# Designing a minibinder for adenosylcobinamide kinase

The target is adenosylcobinamide kinase from Synechococcales.

Target sequence: MVAADHPEGLVLVSGPSRGGKSRWAEHLVSVCSEVTYIATSPSLPGDAAWQERLRLHRDRRPANWSLLECEGQLTAALQKAPQTHGLLIDALGGFTAAHLQTDAQEWDALQIELLTSLKQRQEPVVIVIEETGWGVVPSTAIGGLFRDRQGALAQRLASHANRSWLVVQGRALDLHALGQAVPL

Starting binder sequence: SEEDKAIAAEIEENLQAIKQQKAEADDEDTIDVADMMLEKMEEIKPLPLKEQLEMSYKIFLQLVLHILNLDR

The predicted pose of the binder on its target:
């Protein structure tokens, strides 16, 4: 199967640790003339060691990409980013993790708000999604909630995606081209 | 109280999970992040238990997110 040269609409890039998902997502969004990179990880501005790690991650990306550090405020970042830019959201897990204190109703509302904002984007949006069911995600109660919410949100996003990729062992698999939708 | 015991046990669960992830790590970067999270777990000990629990969630999940996003 042949990867599209130009991503369109919502594109999901999922995979396990060390599989290449972020590099594939960067590759996809690089065809856009203007890019905003949206980082969801905690910023921790008073932690010098953490700030150095964030700086090193920033330096790996093309210098001409804009950066928004949103932590859990992903919907606000989607509204703030220029509509003429392609977006790379790295990664969905930061959004999920930031909202684990919410109850199920509040969490559903946040997901609907996110989906609404994604649908309003004119240029491609590429979302990196951490795979949480195959590995390290955790034996703790809060880890279980994280895994369950992340997986459910990823499936919900996939029902609105133009393309979904599974990236494992350095290979990107086009799930829309290779897979069949699971019956409801 | 029984609630305090349950909260304290959950905080300890998160701490042990961080230690386990450090022990299982095969890269120096993850070991360094785990050590940072262990230091933060020490820093939150003076907080009231409910606040300590909430912070321990964030500290633990920060390590989890690091591991899930290794892309080498």
């Amino acid at each position: 199967m042949v990867a599209a040269d130009h991503p369109e609409g919502l594109v999901l890039v999922s995979g396990p640790s060390r599989g290449g998902k972020s590099r594939w997502a960067e590759h996809l969004v690089s065809v856009c003339s203007e890019v905003t990179y949206i980082a969801t990880s905690p910023s921790l501005p008073g932690d010098a060691a953490w700030q150095e790690r964030l700086r090193l991650h920033r330096d790996r990306r093309p210098a001409n990409w804009s950066l928004l550090e949103c932590e859990g405020q992903l919907t606000a970042a989607l509204q703030k980013a220029p509509q003429t830019h392609g977006l790379l959201i790295d990664a969905l897990g930061g959004f999920t993790a930031a909202h684990l204190q919410t109850d199920a109703q509040e969490w559903d509302a946040l997901q609907i708000e996110l989906l609404t904002s994604l649908k309003q984007r004119q240029e491609p949006v590429v979302i990196v999604i951490e795979e949480t069911g195959w590995g390290v995600v955790p034996s703790t109660a809060i880890g279980g909630l994280f895994r369950d919410r992340q997986g459910a949100l990823a499936q919900r996003l996939a029902s609105h995606a133009n393309r979904s990729w599974l990236v494992v062992q350095g290979r990107a698999l086009d799930l829309h081209a290779l897979g069949q939708a699971v019956p409801l | 109280s029984e609630e305090d015991k349950a909260i304290a046990a959950e905080i300890e669960e998160n701490l042990q999970a961080i230690k386990q992830q450090k022990a299982e790590a095969d890269d120096e970067d993850t070991i360094d992040v785990a050590d940072m999270m262990l230091e933060k777990m020490e820093e939150i000990k003076p907080l009231p238990l409910k606040e300590q629990l909430e912070m321990s969630y964030k500290i633990f999940l920060q390590l989890v997110l690091h591991i899930l996003n290794l892309d080498r």

All structures and changes in binding described here are computed predictions, not measurements.

## Round 1

Binder leucine 68 changes to serine. The leucine, in helix 3, rests against target Glu130 and Phe146, and its backbone hydrogen-bonds to target Lys21.

This is expected to reduce affinity, so the starting design remains the template for further changes. Serine keeps the other contacts but loses Phe146, probably being too short and polar to cover that ring.

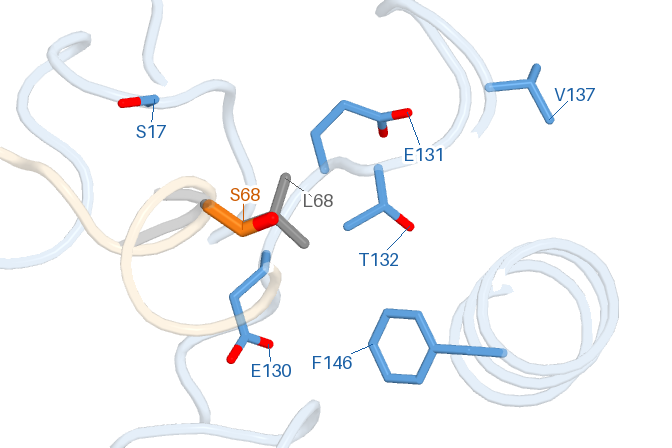
Leucine 68 (gray) to serine (orange), with target residues, including Glu130 and Phe146, in blue. The close-ups each come from a single predicted structure, whose polar contacts are dashed; the discussion ignores those that don't recur across predictions.

## Round 2

Binder glutamine 21 changes to leucine, and lysine 40 to alanine. The glutamine, in helix 1, grazes target Val136; the lysine, in helix 2, forms a salt bridge with target Asp47.

The pair is expected to enhance affinity greatly and enters the template. Leu21 meets target Pro138, while Ala40 only brushes target Leu44. Binder Met37 gains target Leu44 and Trp50, binder Glu13 hydrogen-bonds to the target's Ala141 backbone, and binder His66 loses its bond to target Arg53. Added nonpolar packing may explain the gain, though neither change is tested alone.

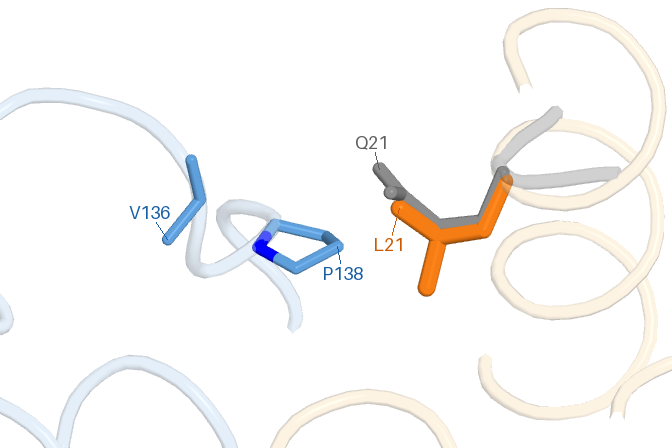
Glutamine 21 to leucine, with target Val136 and Pro138.

## Round 3

Binder leucine 21 changes to tryptophan, and aspartate 26 to alanine. The leucine touches target Pro138, and the aspartate, in a loop, pairs with target Arg18.

Affinity is expected to fall sharply, and the template stands. Trp21 contacts target Val137 and Pro138, but the salt bridge and binder Glu13's hydrogen bond disappear. The bulky ring may displace helix 1, although the two effects cannot be separated.

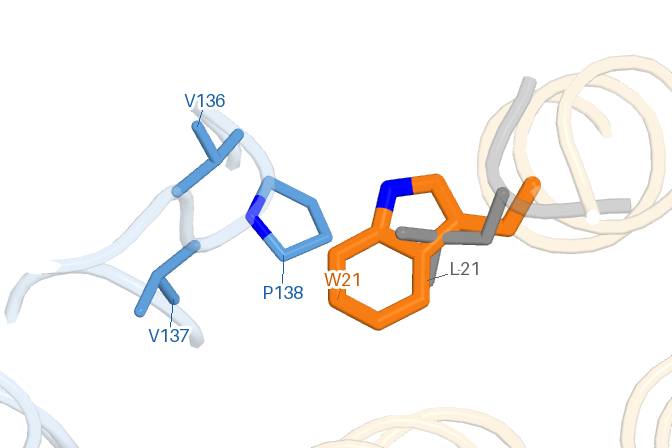
Leucine 21 to tryptophan, with target Val136, Val137 and Pro138.

## Round 4

Binder glutamine 62, lying in helix 3 against target Pro42, Leu44 and Trp50, changes to methionine.

The change is expected to enhance affinity and is kept. Methionine has the same neighbors and probably suits their nonpolar surfaces better than an amide does. Binder Lys58 gains a hydrogen bond to the target's Ser43 backbone, while binder Met37 and Met55 lose target Leu44 and Pro45, respectively.

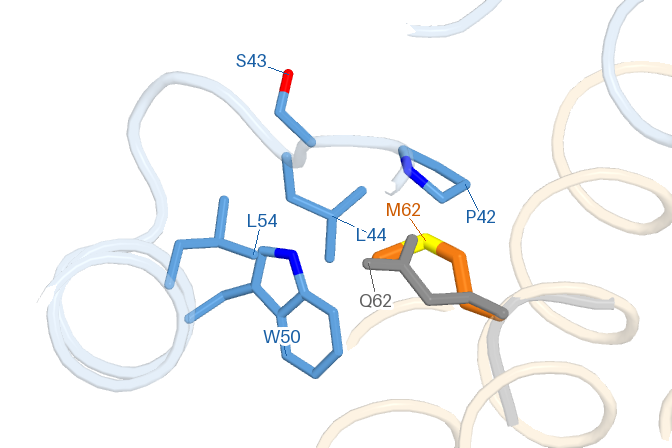
Glutamine 62 to methionine, with target Pro42, Leu44 and Trp50.

## Round 5

Binder leucine 68, still against target Glu130 and Phe146, changes to phenylalanine.

Reduced affinity is expected, so leucine stays. The ring keeps Glu130 and reaches target Glu131, Thr132, Gly135 and Val137, but leaves Phe146. As with serine, losing that hydrophobic partner may be the cost.

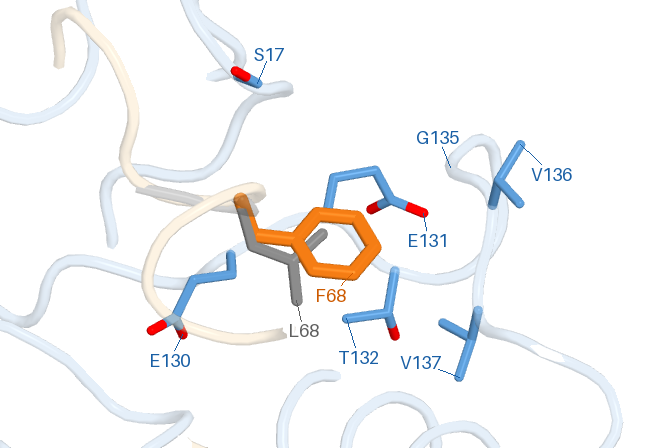
Leucine 68 to phenylalanine, with target Glu130, Thr132 and Val137.

## Round 6

Binder histidine 66, in faint contact with target Arg53, changes to glutamate.

Predicted affinity holds about level, and the template is unchanged. Glu66 forms a salt bridge with Arg53 while binder Met36 loses that arginine, so gain and loss may cancel.

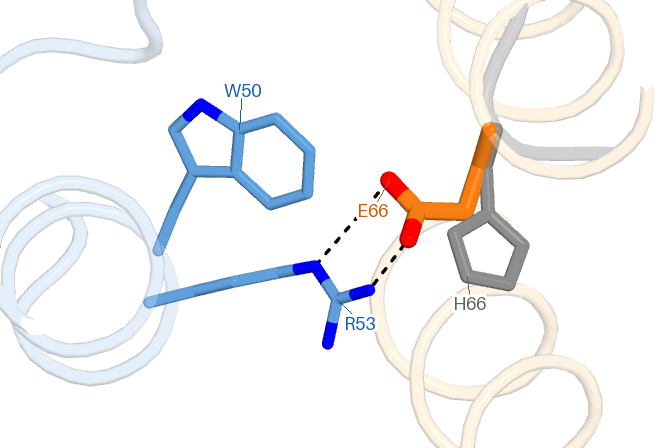
Histidine 66 to glutamate, with target Trp50 and Arg53.

## Round 7

Binder aspartate 29 changes to tyrosine, and methionine 62 to phenylalanine. The aspartate pairs with target Arg53; the methionine covers target Pro42, Leu44 and Trp50.

Little effect on affinity is expected, and neither is adopted. Tyr29 leans on target His57, Phe62 trades Trp50 for target Leu54, and binder Val33 and Met36 lose some packing. The new contacts seem merely to replace the old.

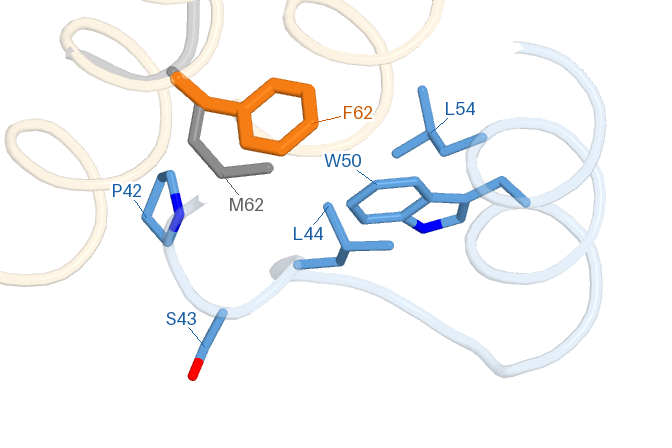
Methionine 62 to phenylalanine, with target Pro42, Leu44, Trp50 and Leu54.

## Round 8

Binder leucine 65 changes to alanine, and aspartate 71 to lysine. The leucine sits against target Pro42, Gly93 and Phe146; the aspartate pairs with target Arg23.

Together they are expected to reduce affinity greatly and are dropped. The binder cannot be placed reliably, so its contacts are unknown. Lost hydrophobic bulk, a positive charge near target arginines, or both could be responsible.

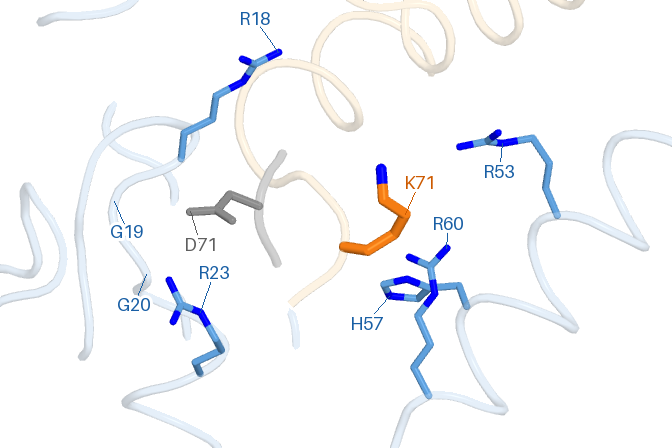
Aspartate 71 to lysine, overlaid on the template's pose, with target Arg18, Arg23 and Arg53.

## Round 9

Binder asparagine 69 changes to phenylalanine, and leucine 70 to methionine. The asparagine hydrogen-bonds to target Glu130; the leucine touches target Arg18, their backbones hydrogen-bonded.

The combination is expected to reduce affinity and is set aside. Met70 preserves leucine's contacts. Phe69 reaches target His57, Asp90 and Ala91 but loses the Glu130 bond. Although hydrogen bonds form elsewhere, a nonpolar ring may fit poorly between acidic residues.

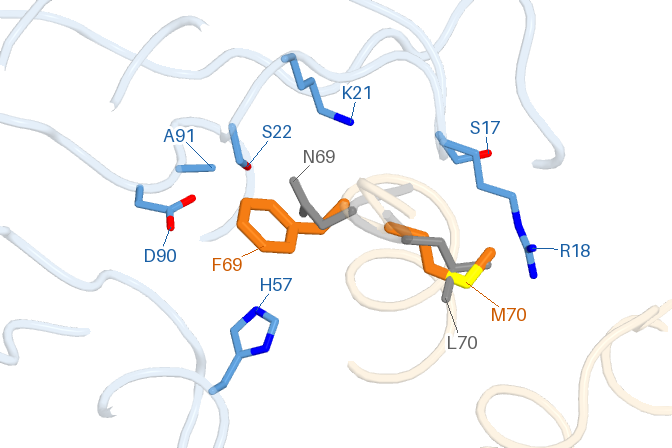
Asparagine 69 to phenylalanine and leucine 70 to methionine, with target Arg18, His57 and Asp90.

## Round 10

Binder aspartate 26 changes to glutamate, and phenylalanine 60 to leucine. The aspartate pairs with target Arg18; the ring spans target Pro138, Thr140, Ile142 and Gly143.

Expected affinity is about the same, so the template stays. Glu26 loses the salt bridge and Leu60 retains only Pro138, which binder Val64 gains and binder Leu21 loses. Binder Glu13's hydrogen bond also goes. Nonpolar repacking may compensate.

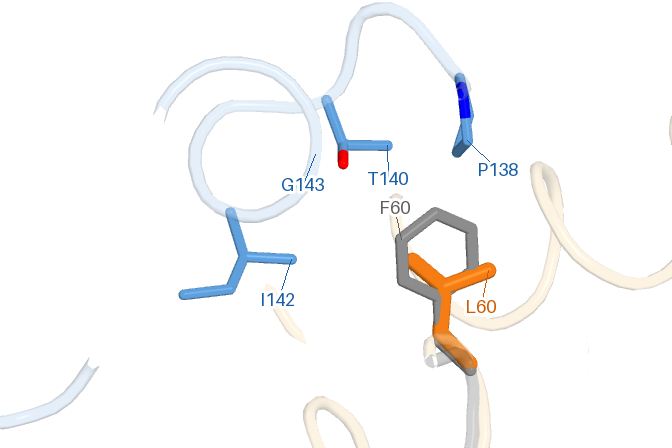
Phenylalanine 60 to leucine, with target Pro138, Thr140, Ile142 and Gly143.

## Round 11

Binder phenylalanine 60 changes to arginine, and arginine 72 to lysine. The ring covers the patch around target Pro138, while the terminal arginine skims target Arg23.

Greatly reduced affinity is expected, and both are discarded. The binder adopts another pose, with Arg60 just reaching target Gln101 and Lys72 grazing target Arg53. Charge on a largely nonpolar patch is a plausible cause, though not isolated here.

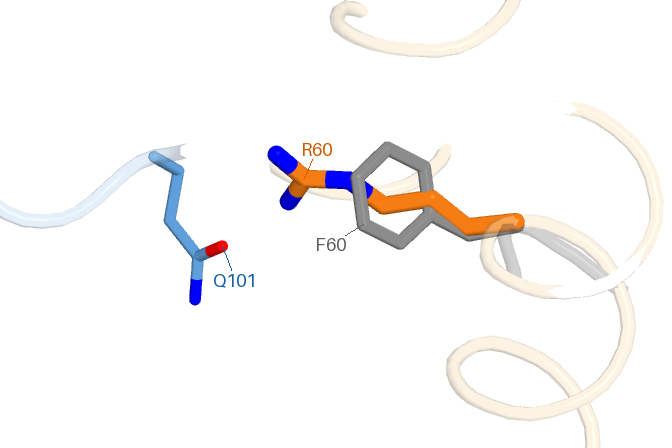
Phenylalanine 60 to arginine, with the old binder overlaid on the new pose, beside target Gln101.

## Round 12

Binder aspartate 27, a loop residue paired with target Arg18, changes to glutamate.

This is expected to leave affinity much as it is, and aspartate remains. The salt bridge survives, suggesting that the loop accommodates either length, and binder Tyr57 picks up target Gln101.

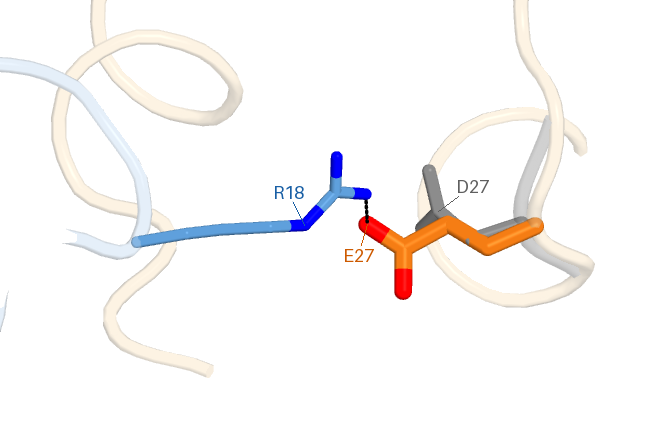
Aspartate 27 to glutamate, with target Arg18.

## Round 13

Binder asparagine 14, in helix 1 and lightly touching target Thr140 and Ile142, changes to arginine.

The change is expected to reduce affinity markedly and is not kept. Arg14 only brushes Ile142, binder Glu13 loses its hydrogen bond, and helix 3 gains some packing. These contacts do not explain so large a drop.

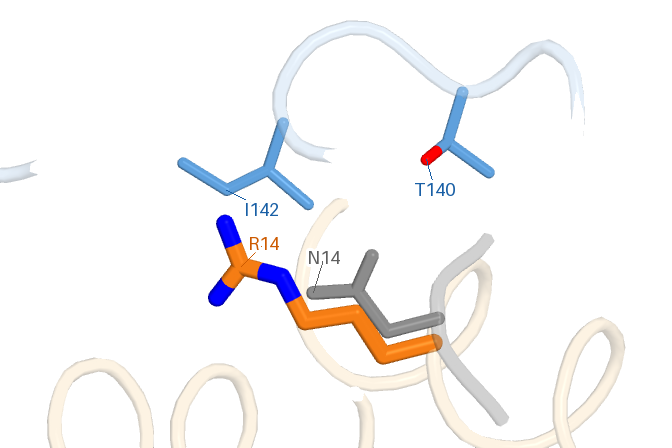
Asparagine 14 to arginine, with target Thr140 and Ile142.

## Round 14

Binder alanine 17 changes to glycine, and methionine 36 to serine. The alanine contacts target Pro138; the methionine lies along target Ala49, Trp50 and Arg53.

No clear shift in affinity is expected, and the template stands. Gly17 skims target Pro138 and Thr140, and Ser36 hardly reaches target Asp47, so the lost packing appears dispensable.

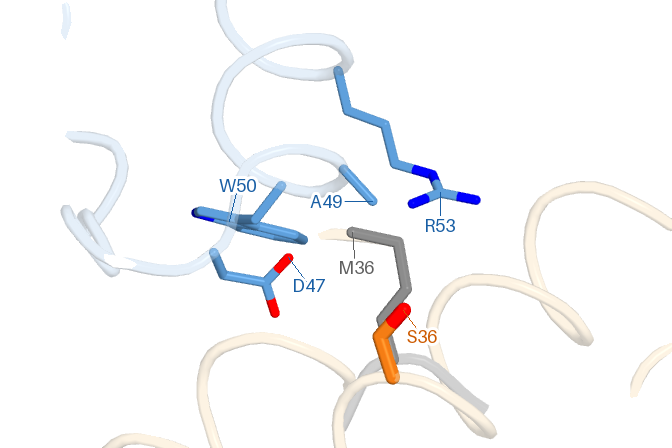
Methionine 36 to serine, with target Asp47, Ala49, Trp50 and Arg53.

## Round 15

Binder leucine 61, set in helix 3 against target Ala97 and Phe146, changes to tyrosine.

Tyrosine is expected to reduce affinity greatly and is rejected. It adds target Leu100 and a hydrogen bond to the target's Ile142 backbone, but binder Ala17 and Leu21 leave target Pro138, and binder Glu13 loses its bond. The larger side chain may pry helix 1 away.

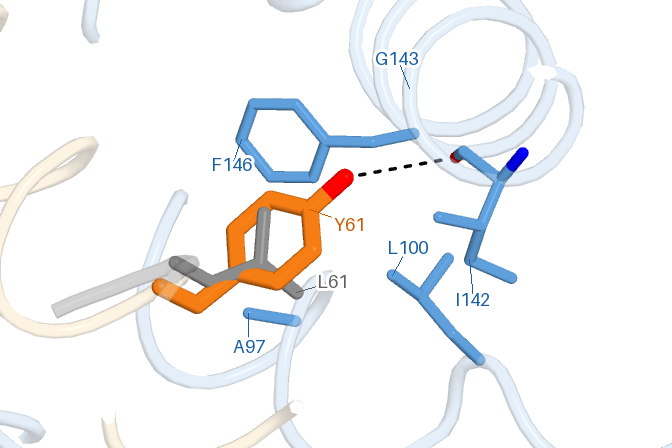
Leucine 61 to tyrosine, with target Ala97, Leu100, Ile142 and Phe146.

## Round 16

Binder leucine 61, touching target Ala97 and Phe146, now changes to valine.

This too is expected to reduce affinity, so leucine remains. Valine keeps both partners, while binder Tyr57 and Val64 gain target Gln101 and Phe146, respectively. Valine probably fills the site less well, and its branching near the backbone is less suited to a helix.

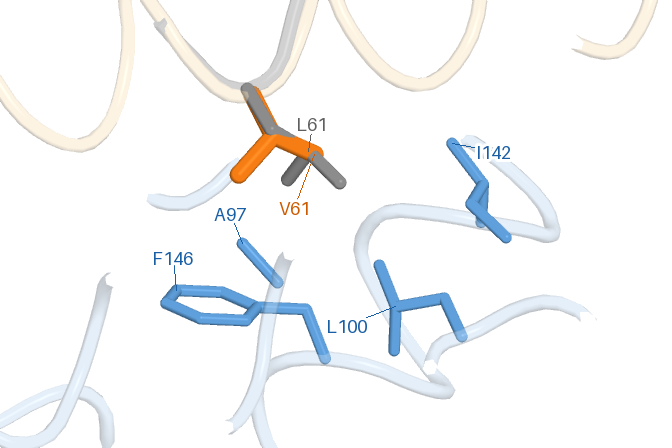
Leucine 61 to valine, with target Ala97 and Phe146.

## Round 17

Binder alanine 17 changes to glycine, and tyrosine 57 to arginine. The alanine rests on target Pro138, the tyrosine on target Ile142.

The pair is expected to enhance affinity and joins the template. Arg57 keeps Ile142, while Gly17 only grazes target Pro138 and Thr140. The contacts offer no clear explanation, and neither change is tested alone.

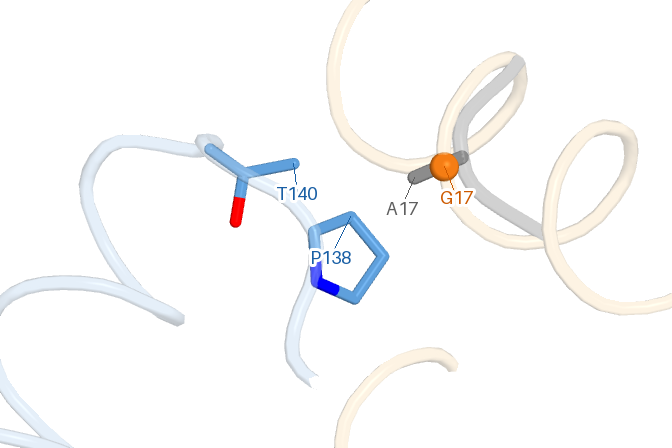
Alanine 17 to glycine, with target Pro138 and Thr140.

## What this target wants

The best design comes from round 17 and carries Gly17, Leu21, Ala40, Arg57 and Met62. Its predicted affinity is far above the starting design's, and its interface is modelled with confidence.

Final binder sequence: SEEDKAIAAEIEENLQGIKQLKAEADDEDTIDVADMMLEAMEEIKPLPLKEQLEMSRKIFLMLVLHILNLDR

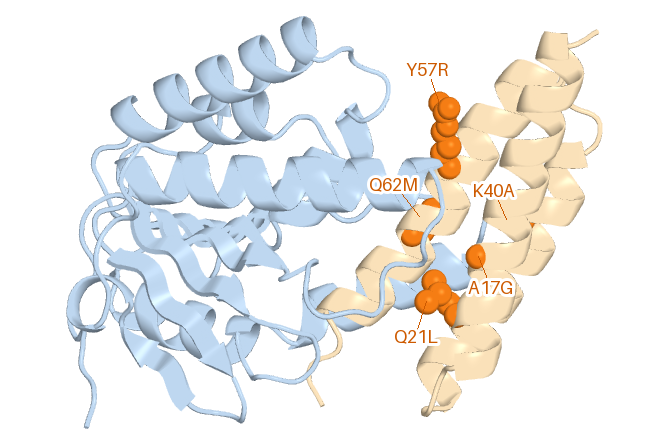
The final complex, with the target pale blue, the binder pale orange and changed side chains as orange spheres.

The predictions favor a hydrophobic face on binder helix 3. Leucines 61, 65 and 68 surround target Phe146, nonpolar position 60 covers target Pro138 alongside binder Leu21, and Met62 meets target Pro42, Leu44 and Trp50. Binder Asn69 supplies a hydrogen bond to target Glu130, while the nearby backbone bonds to target Ser17, Arg18 and Lys21. Acidic binder residues 26, 27 and 29 complement target Arg18 and Arg53, although individual salt bridges appear expendable.

In the binder, the predictions disfavor replacing leucine 61 or 68 with smaller or aromatic residues, and placing arginine at 14. Paired changes also cast doubt on tryptophan at 21, arginine at 60, alanine at 65, phenylalanine at 69 and lysine at 71. Overall, they favor side chains that match a site's size and polarity over those that simply touch more of the target.